# Reading a nanobody interface through its substitutions

The target is a two-component system response regulator from Rhodocyclales, possibly just one domain of it. The site consists mainly of two helical stretches and their adjoining loops, where nonpolar side chains lie among polar and charged ones.

Target sequence: MSQTKTLTTERGTPLRLLVVVPEQEGESAVERHLARTAAPGCEVIGRAFTETQALHRYFQCVPDVVILDCAVVPEEPARLVGLLKRMAPGSCIIALVGAADSVAACAARALGADAVGLLDDLSGLLDKLAAADTV

The binder is a nanobody (VHH) of 116 residues.

Starting sequence: QVQLVESGGGLVQPGGRLRLSCAASGFTSDDILMQWYRQSPGTERELVAAILLVSGSTDYGDSVKGRFTISRDNAKTTVYLEMNSLKPEDTATYYCSAIERTTKYWGRGTQVTVSS

Predicted starting complex, target first:
């Protein structure tokens, strides 16, 4: 596994992201945020709109980080966190929620998300994970 | 040991129907992503359909959406691919595949030929 001190590597290799968001026309708010705040340090290599798509594409592309909007499964927010952690224990997951103290945020933490926060905090969450990924 | 056994392939005319089955055994958990892939000579394997066994949630390749349906039995030991409105370009070897705990398993494949 590659080790990095920052969001981007010293060789300019961007962090490879899988974005899991509710289906919509065009770019999601997550993708627009990443383009605005973290684009030099990251690359969206795949998108998924359902749990099944997320799992399939995870194993197809093997991303560095999964950015999960918990609104994807509104009936059971964060269930995909548990599924990914059980099927791919080495996965790295940022769960995006609507409020820091929400049921979804609590569930995502309990199910093993590596970071949980709001969309506006995403670049900071990515920085935190990049720093913590040192061995 | 995980084993995946496909059946139901054969020769069918354009516009016809076919049902493939994948009998699965040897899994140690319920968190299984089952998939159907296909491959024609000279091409790479192509995802046809996927189903998450625990929830029944599905996904399809663009070329088969609306024509093929993936499903599972109640015991979650057999996965089906219902193939409708078959076209000559659906001719391929169809493989059952499964992912459990980062390991990907493959069946031996079953031939589907769509020809007049």
């Amino acid at each position: 596994m590659s080790q990095t001190k920052t969001l981007t590597t010293e060789r300019g290799t961007p962090l490879r992201l899988l974005v899991v968001v509710p289906e919509q026309e065009g770019e999601s708010a997550v993708e627009r945020h990443l383009a605005r705040t973290a684009a030099p340090g990251c690359e969206v290599i795949g998108r998924a709109f359902t749990e099944t798509q997320a799992l399939h594409r995870y194993f197809q592309c093997v991303p560095d980080v999964v950015i999960l909007d918990c609104a994807v499964v509104p009936e059971e927010p964060a269930r995909l966190v548990g599924l990914l952690k059980r099927m791919a224990p080495g996965s790295c997951i940022i769960a995006l929620v609507g409020a820091a103290d929400s049921v979804a945020a609590c569930a995502a933490r309990a199910l093993g998300a590596d970071a949980v926060g709001l969309l506006d905090d995403l670049s900071g969450l990515l920085d935190k994970l990049a720093a913590a990924d040192t061995v | 040991q995980v084993q995946l056994v496909e059946s139901g392939g054969g020769l069918v005319q354009p516009g016809g129907r076919l049902r493939l089955s994948c009998a699965a055994s040897g899994f140690t958990s319920d968190d299984i992503l089952m998939q159907w892939y296909r491959q024609s000579p000279g091409t790479e394997r192509e995802l046809v359909a996927a189903i998450l066994l625990v929830s029944g949630s599905t996904d399809y390749g663009d070329s088969v959406k609306g024509r093929f349906t993936i499903s599972r039995d109640n015991a979650k030991t057999t996965v089906y691919l219902e193939m409708n409105s078959l076209k000559p370009e659906d001719t391929a070897t169809y493989y059952c595949s499964a992912i459990e705990r980062t390991t990907k398993y493959w069946g031996r494949g079953t031939q589907v030929t769509v020809s007049s």

Numbering runs sequentially along each chain and follows no antibody scheme. All structures and binding effects described here are computed, not measured. Each variant is made from the best design so far and compared with it.

## Contacts across the three binding loops

Binder Asp31, in CDR1, rests against target Arg86 and Met87 and forms a salt bridge with the arginine. With serine in place of Asp31, how does affinity compare with that of the starting design?

Prediction: It falls far short. No reliable binding arrangement emerges. Serine is shorter and uncharged, so losing the salt bridge is a likely cause.

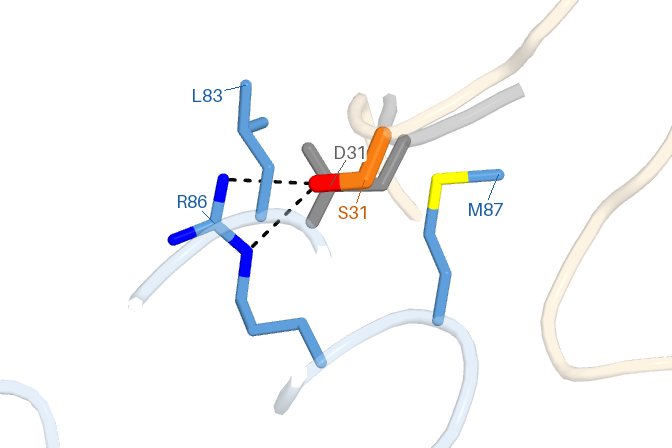
Serine (orange) in place of binder Asp31 (gray), with target Leu83, Arg86 and Met87 in blue. The close-ups each come from a single predicted structure, whose polar contacts are dashed; a bond that most other predictions lack is treated as absent in the text.

Binder Leu33, also in CDR1, packs against target Leu55 and His56. Where does a variant with isoleucine in place of Leu33 rank?

Prediction: Far below the starting design. Its placement on the target is uncertain. Isoleucine is as large as leucine but branches closer to the backbone, which may spoil the fit.

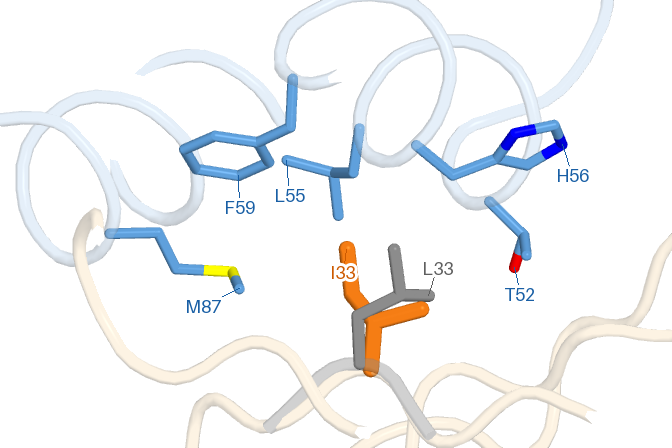
Isoleucine in place of binder Leu33, with target Leu55, His56 and Phe59.

In CDR3, binder Ile99 lies against target Phe59 and Met87. Does serine in place of Ile99 leave binding increased, decreased or unchanged?

Prediction: Greatly decreased. The complex is no longer well defined. A small polar side chain probably cannot cover these two hydrophobic residues.

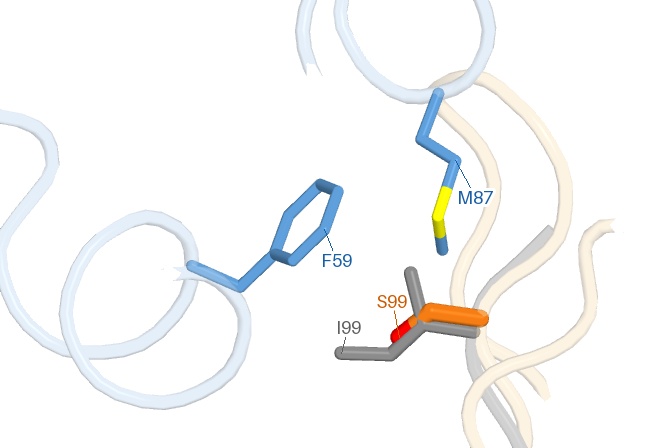
Serine in place of binder Ile99, with target Phe59 and Met87.

Binder Asp59, in CDR2, touches target Thr52 and Gln53 and hydrogen-bonds to the latter. Is the variant with leucine in place of Asp59 a stronger or weaker binder?

Prediction: Much weaker. No dependable docking is found. Leucine's side chain cannot form hydrogen bonds and likely suits this polar patch poorly.

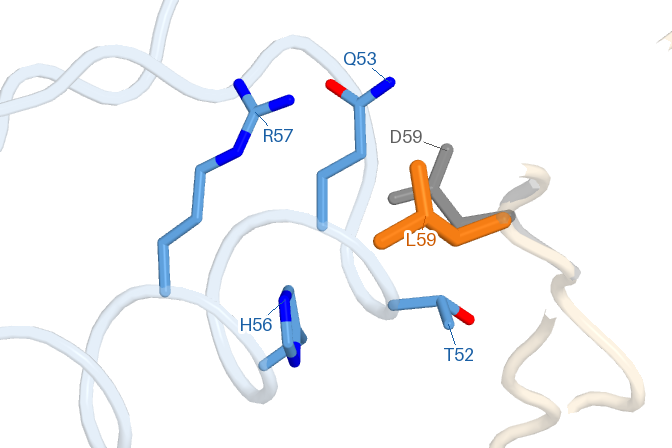
Leucine in place of binder Asp59, overlaid on the earlier design's pose, with target Thr52, Gln53, His56 and Arg57.

Binder Leu52, in CDR2, meets target Leu55. Weaker or stronger: the binder with glycine in place of Leu52?

Prediction: Far weaker. Its position on the target is unresolved. Glycine removes the side chain and loosens the backbone, and either could be costly.

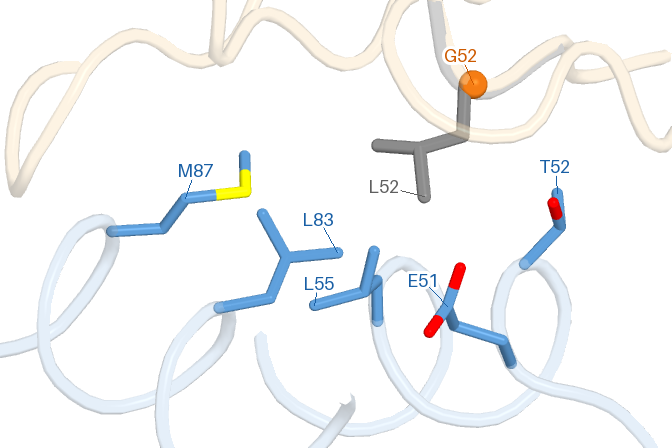
Glycine in place of binder Leu52, with target Thr52, Leu55 and Leu83.

Asparagine in place of binder Asp59 changes the partner of target Thr52 and Gln53 from an acid to an amide. How does affinity compare?

Prediction: It falls well short of the starting design. No trustworthy complex emerges. Since asparagine keeps the size and polarity, the charge missing from both it and leucine may matter, perhaps because target Arg57 is nearby.

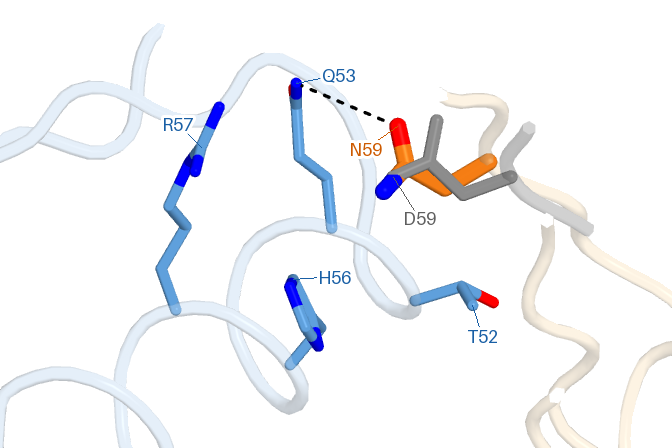
Asparagine in place of binder Asp59, with target Thr52, Gln53 and Arg57.

Binder Ser57, in CDR2, makes backbone and side-chain hydrogen bonds with target Thr52. How should proline in place of Ser57 be ranked?

Prediction: Far below the starting design. The binding mode is unclear. Proline lacks both a hydroxyl and a backbone NH, so it probably disrupts this bonding, and it may also distort the loop.

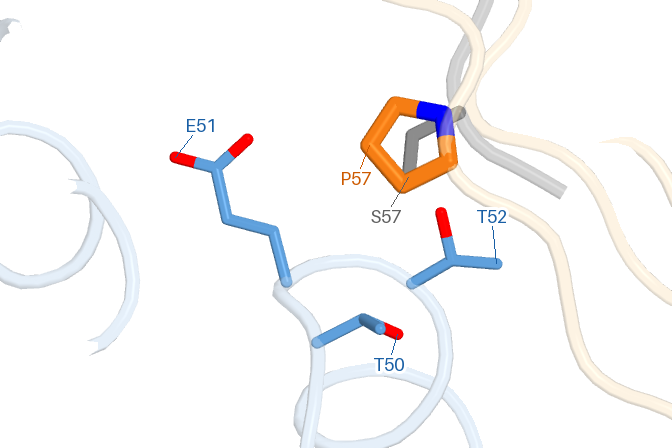
Proline in place of binder Ser57, with target Thr50, Glu51 and Thr52.

Binder Glu100, in CDR3, has no consistent contact with the target. Does arginine in place of Glu100 increase binding, decrease it or leave it unchanged?

Prediction: Binding decreases. The variant cannot be placed reliably. Direct contacts do not explain this, though reversing the charge might alter the loop or its longer-range attraction to the target.

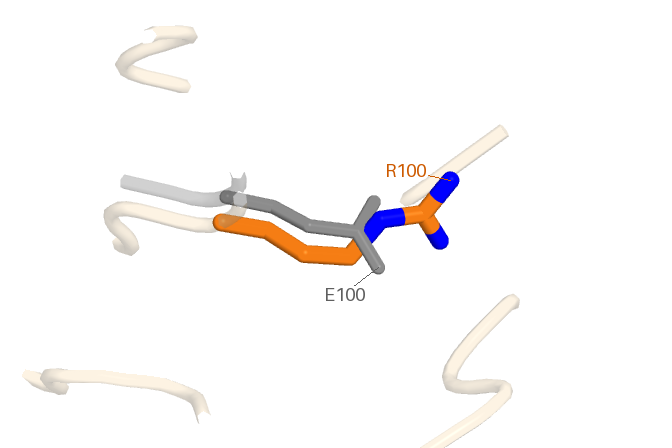
Arginine in place of binder Glu100, with no target residue near enough to show.

Tryptophan in place of binder Asp31 puts a large ring where the aspartate meets target Arg86 and Met87. Is this a stronger or weaker binder?

Prediction: Much weaker. No convincing arrangement appears. Small serine and bulky tryptophan fare alike, which points to the lost charge more than to size.

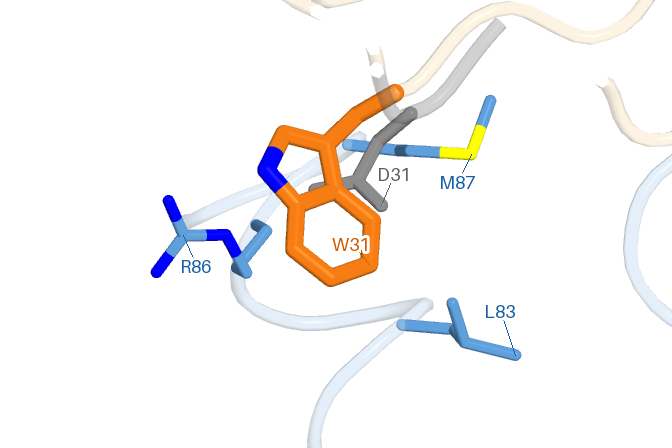
Tryptophan in place of binder Asp31, with target Leu83, Arg86 and Met87.

Binder Arg101, in CDR3, only grazes target Arg86 and Met87. Weaker or stronger: leucine in place of Arg101?

Prediction: Weaker. The docking becomes uncertain, and the arginine's faint contacts offer little explanation.

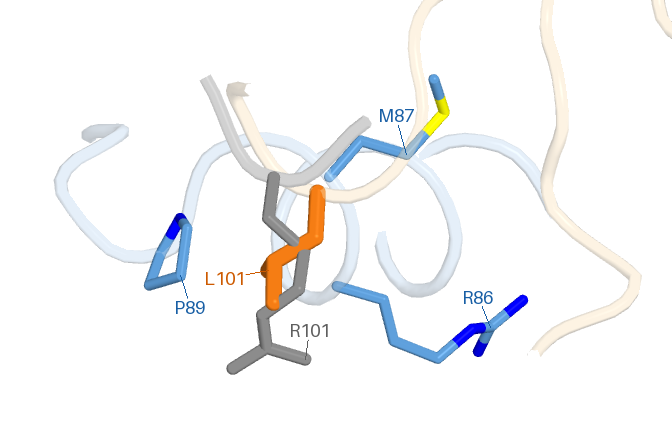
Leucine in place of binder Arg101, with target Arg86, Met87 and Pro89.

Valine in place of binder Leu33 shortens the side chain facing target Leu55 and His56. How does its affinity compare?

Prediction: It falls far short of the starting design. No clear complex results. Valine, like isoleucine, branches next to the backbone, suggesting that leucine's shape matters here.

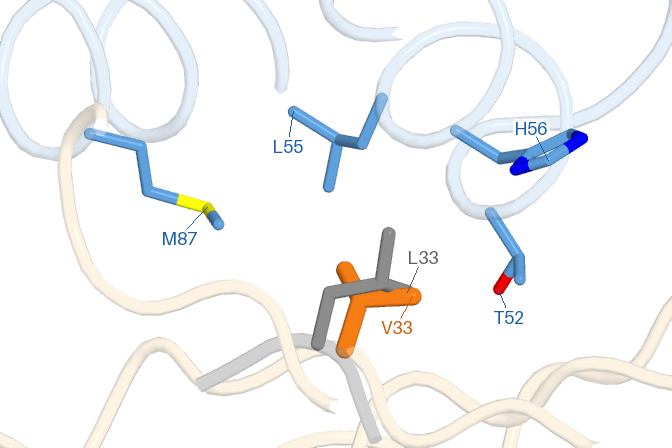
Valine in place of binder Leu33, with target Thr52, Leu55, His56 and Met87.

Tyrosine in place of binder Leu52 brings an aromatic ring to the contact with target Leu55. Where does this variant rank?

Prediction: Far below the starting design, which remains the best so far. The variant's placement is doubtful. Taken with glycine, this suggests a space suited to a medium-sized nonpolar side chain.

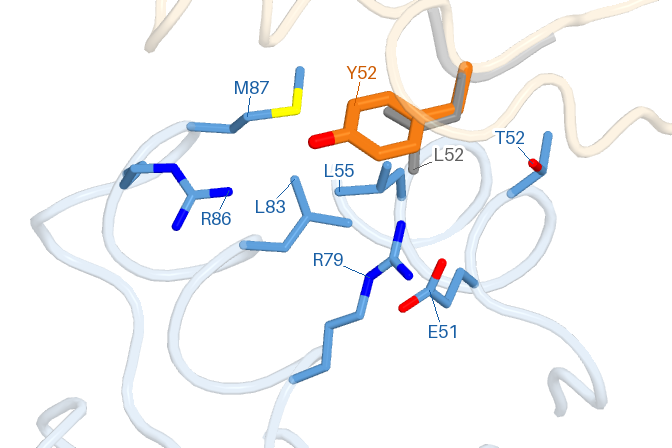
Tyrosine in place of binder Leu52, with target Glu51, Leu55, Arg79 and Leu83.

## Around target Met87 and Leu55

Binder Thr102, in CDR3, shares a backbone-to-backbone hydrogen bond with target Met87. With aspartate in place of Thr102, is binding increased, decreased or unchanged?

Prediction: Increased, and Asp102 is carried forward. The backbone bond persists, and binder Arg101 now rests on target Pro89. The loop may settle more favorably, although the contact at position 102 does not itself explain the gain.

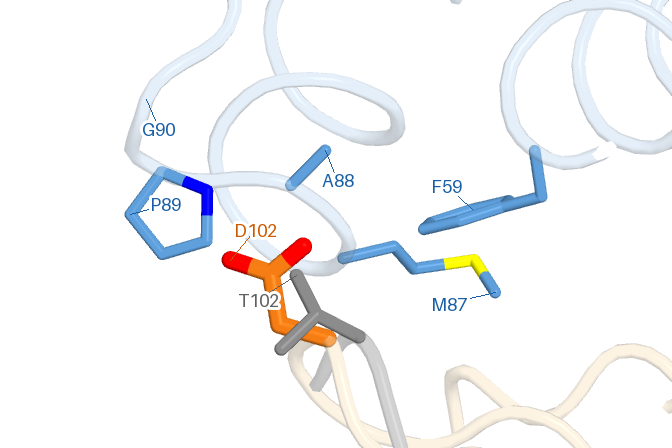
Aspartate in place of binder Thr102, with target Met87, Ala88 and Pro89.

In the design carrying Asp102, binder Leu33 still touches target Leu55 and His56. Does valine in place of Leu33 make this design stronger or weaker?

Prediction: Much weaker, so leucine stays. Valine touches target Leu55 and Met87 but not His56. Binder Ala50 and Asp59 pick up contacts with that histidine, while binder Gln35 loses its hydrogen bond to it. The rearrangement apparently cannot replace leucine's fit.

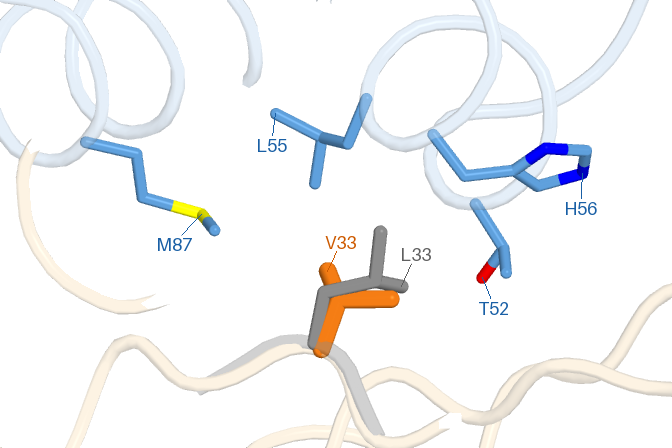
Valine in place of binder Leu33, with target Leu55, His56 and Met87.

## CDR2 near target Glu51

Binder Ser55, in CDR2, just brushes target Glu51. Weaker or stronger: the binder with phenylalanine in place of Ser55?

Prediction: Stronger, and Phe55 joins Asp102. The ring lies against target Glu51, Arg79 and Leu83. Binder Leu52 gains contact with target Thr52, binder Val54 with target Leu83, and binder Ser57 hydrogen-bonds to target Glu51, although binder Asp31 loses touch with target Met87. The ring probably helps by covering the leucine and the carbon stems of the charged side chains, which serine hardly reaches.

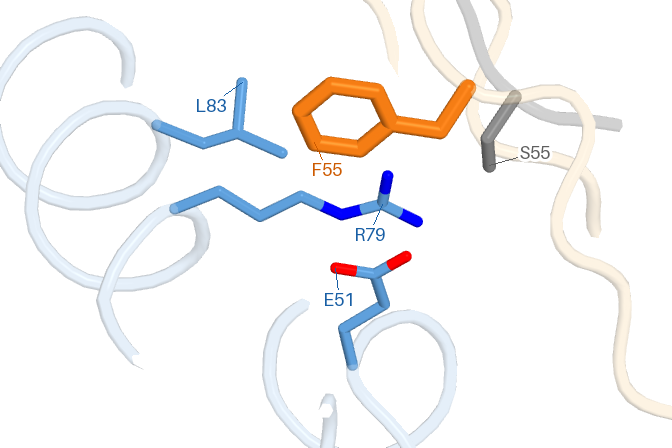
Phenylalanine in place of binder Ser55, with target Glu51, Arg79 and Leu83.

Binder Leu52 now sits among target Glu51, Thr52, Leu55 and Leu83. With isoleucine in place of Leu52, how does affinity compare with that of the best design so far?

Prediction: The variant outperforms it, and Ile52 is kept. It touches the same residues, while new hydrogen bonds link binder Ser57 to target Arg79 and, through the backbone, binder Thr58 to target Thr52. Different branching at the same size may seat the loop better.

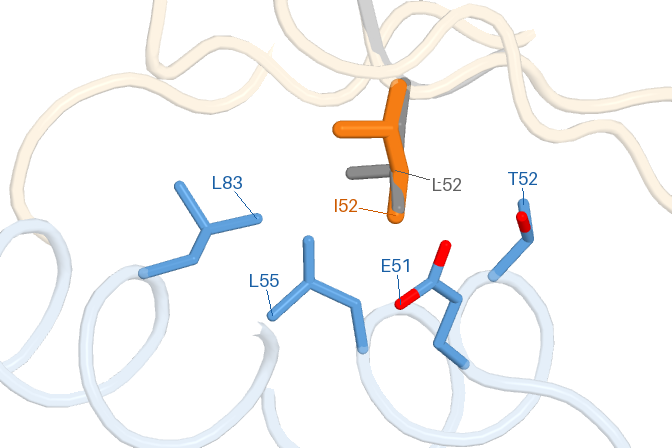
Isoleucine in place of binder Leu52, with target Glu51, Thr52, Leu55 and Leu83.

## The helix end around target Arg86

Binder Asp102 has its backbone bond to target Met87 and now also touches target Ala88. How should glycine in place of Asp102 be ranked?

Prediction: About level with the best design so far, which keeps Asp102. Glycine only skims target Phe59 and Met87. Neither the charge nor the backbone bond seems essential in this setting, so the earlier gain may owe something to removing threonine.

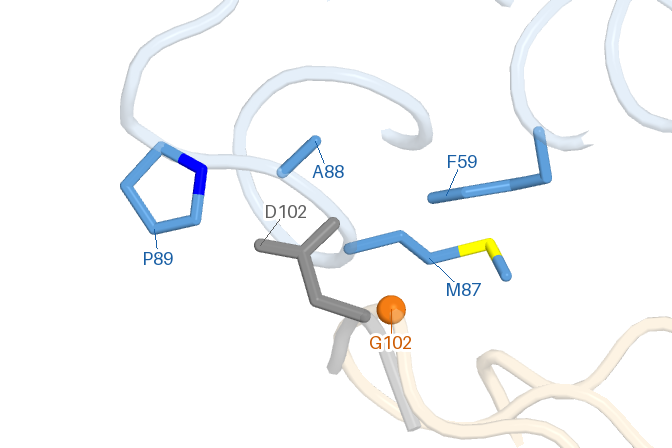
Glycine in place of binder Asp102, with target Phe59, Met87 and Ala88.

Binder Asp31 now contacts target Leu83 and Arg86, keeping its salt bridge. Does lysine in place of Asp31 leave binding increased, decreased or unchanged?

Prediction: Greatly decreased, so aspartate stays. Lysine touches both residues but puts a positive charge beside the arginine. Binder Arg101 gains contact with target Pro89, while binder Val54 loses its packing with target Leu83, binder Phe55 its packing with target Glu51, and binder Ser57 its bond to target Arg79. Repulsion replacing attraction is the likely cause, consistent with the serine and tryptophan results.

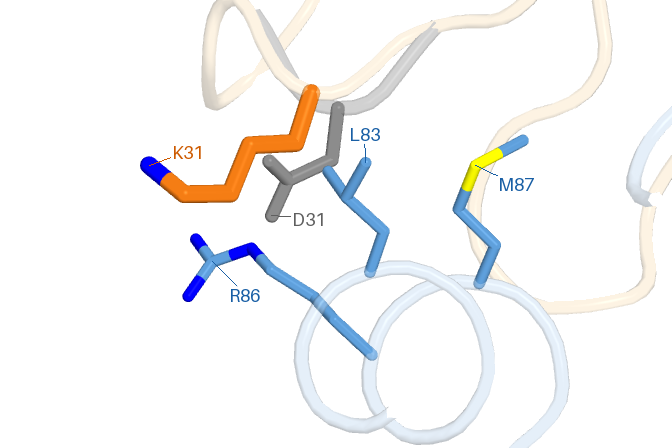
Lysine in place of binder Asp31, with target Leu83, Arg86 and Met87.

## The whole interface

The best design overall has isoleucine in place of Leu52, phenylalanine in place of Ser55 and aspartate in place of Thr102. It is predicted to bind far better than the starting design, and its interface is modelled with confidence.

Final sequence: QVQLVESGGGLVQPGGRLRLSCAASGFTSDDILMQWYRQSPGTERELVAAIILVFGSTDYGDSVKGRFTISRDNAKTTVYLEMNSLKPEDTATYYCSAIERDTKYWGRGTQVTVSS

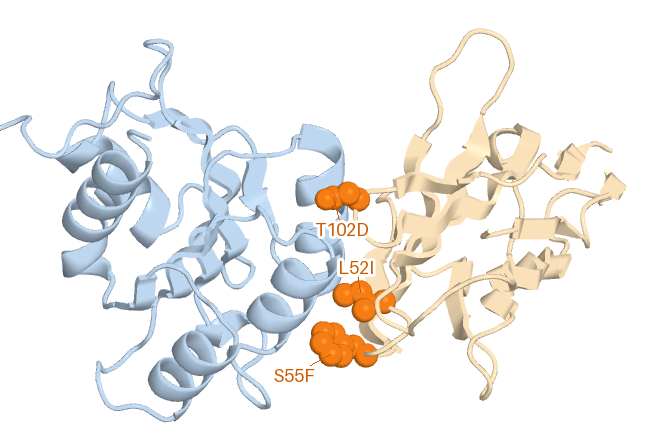
The final complex, with the target in pale blue, the binder in pale orange and the side chains that differ from the start as orange spheres.

The predictions favor nonpolar side chains of the appropriate shape: leucine at binder position 33 against target Leu55 and His56, isoleucine at 52 against target Leu55 and Leu83, and isoleucine at 99 against target Phe59 and Met87. Phenylalanine at 55 extends this surface across target Glu51, Arg79 and Leu83. Branching must be judged position by position, since isoleucine ranks above leucine at 52 and far below it at 33.

Around these contacts, the predictions favor aspartate at binder position 31 opposite target Arg86, aspartate at 59 beside target Thr52 and Gln53, and a hydrogen-bonding serine at 57. Position 102 accepts aspartate or glycine about equally.

They argue against removing the negative charge at binder positions 31 or 59, placing glycine or tyrosine at 52, valine or isoleucine at 33, proline at 57, or serine at 99. They also favor keeping binder Glu100 and Arg101 over the replacements tried, even though these residues make little direct contact.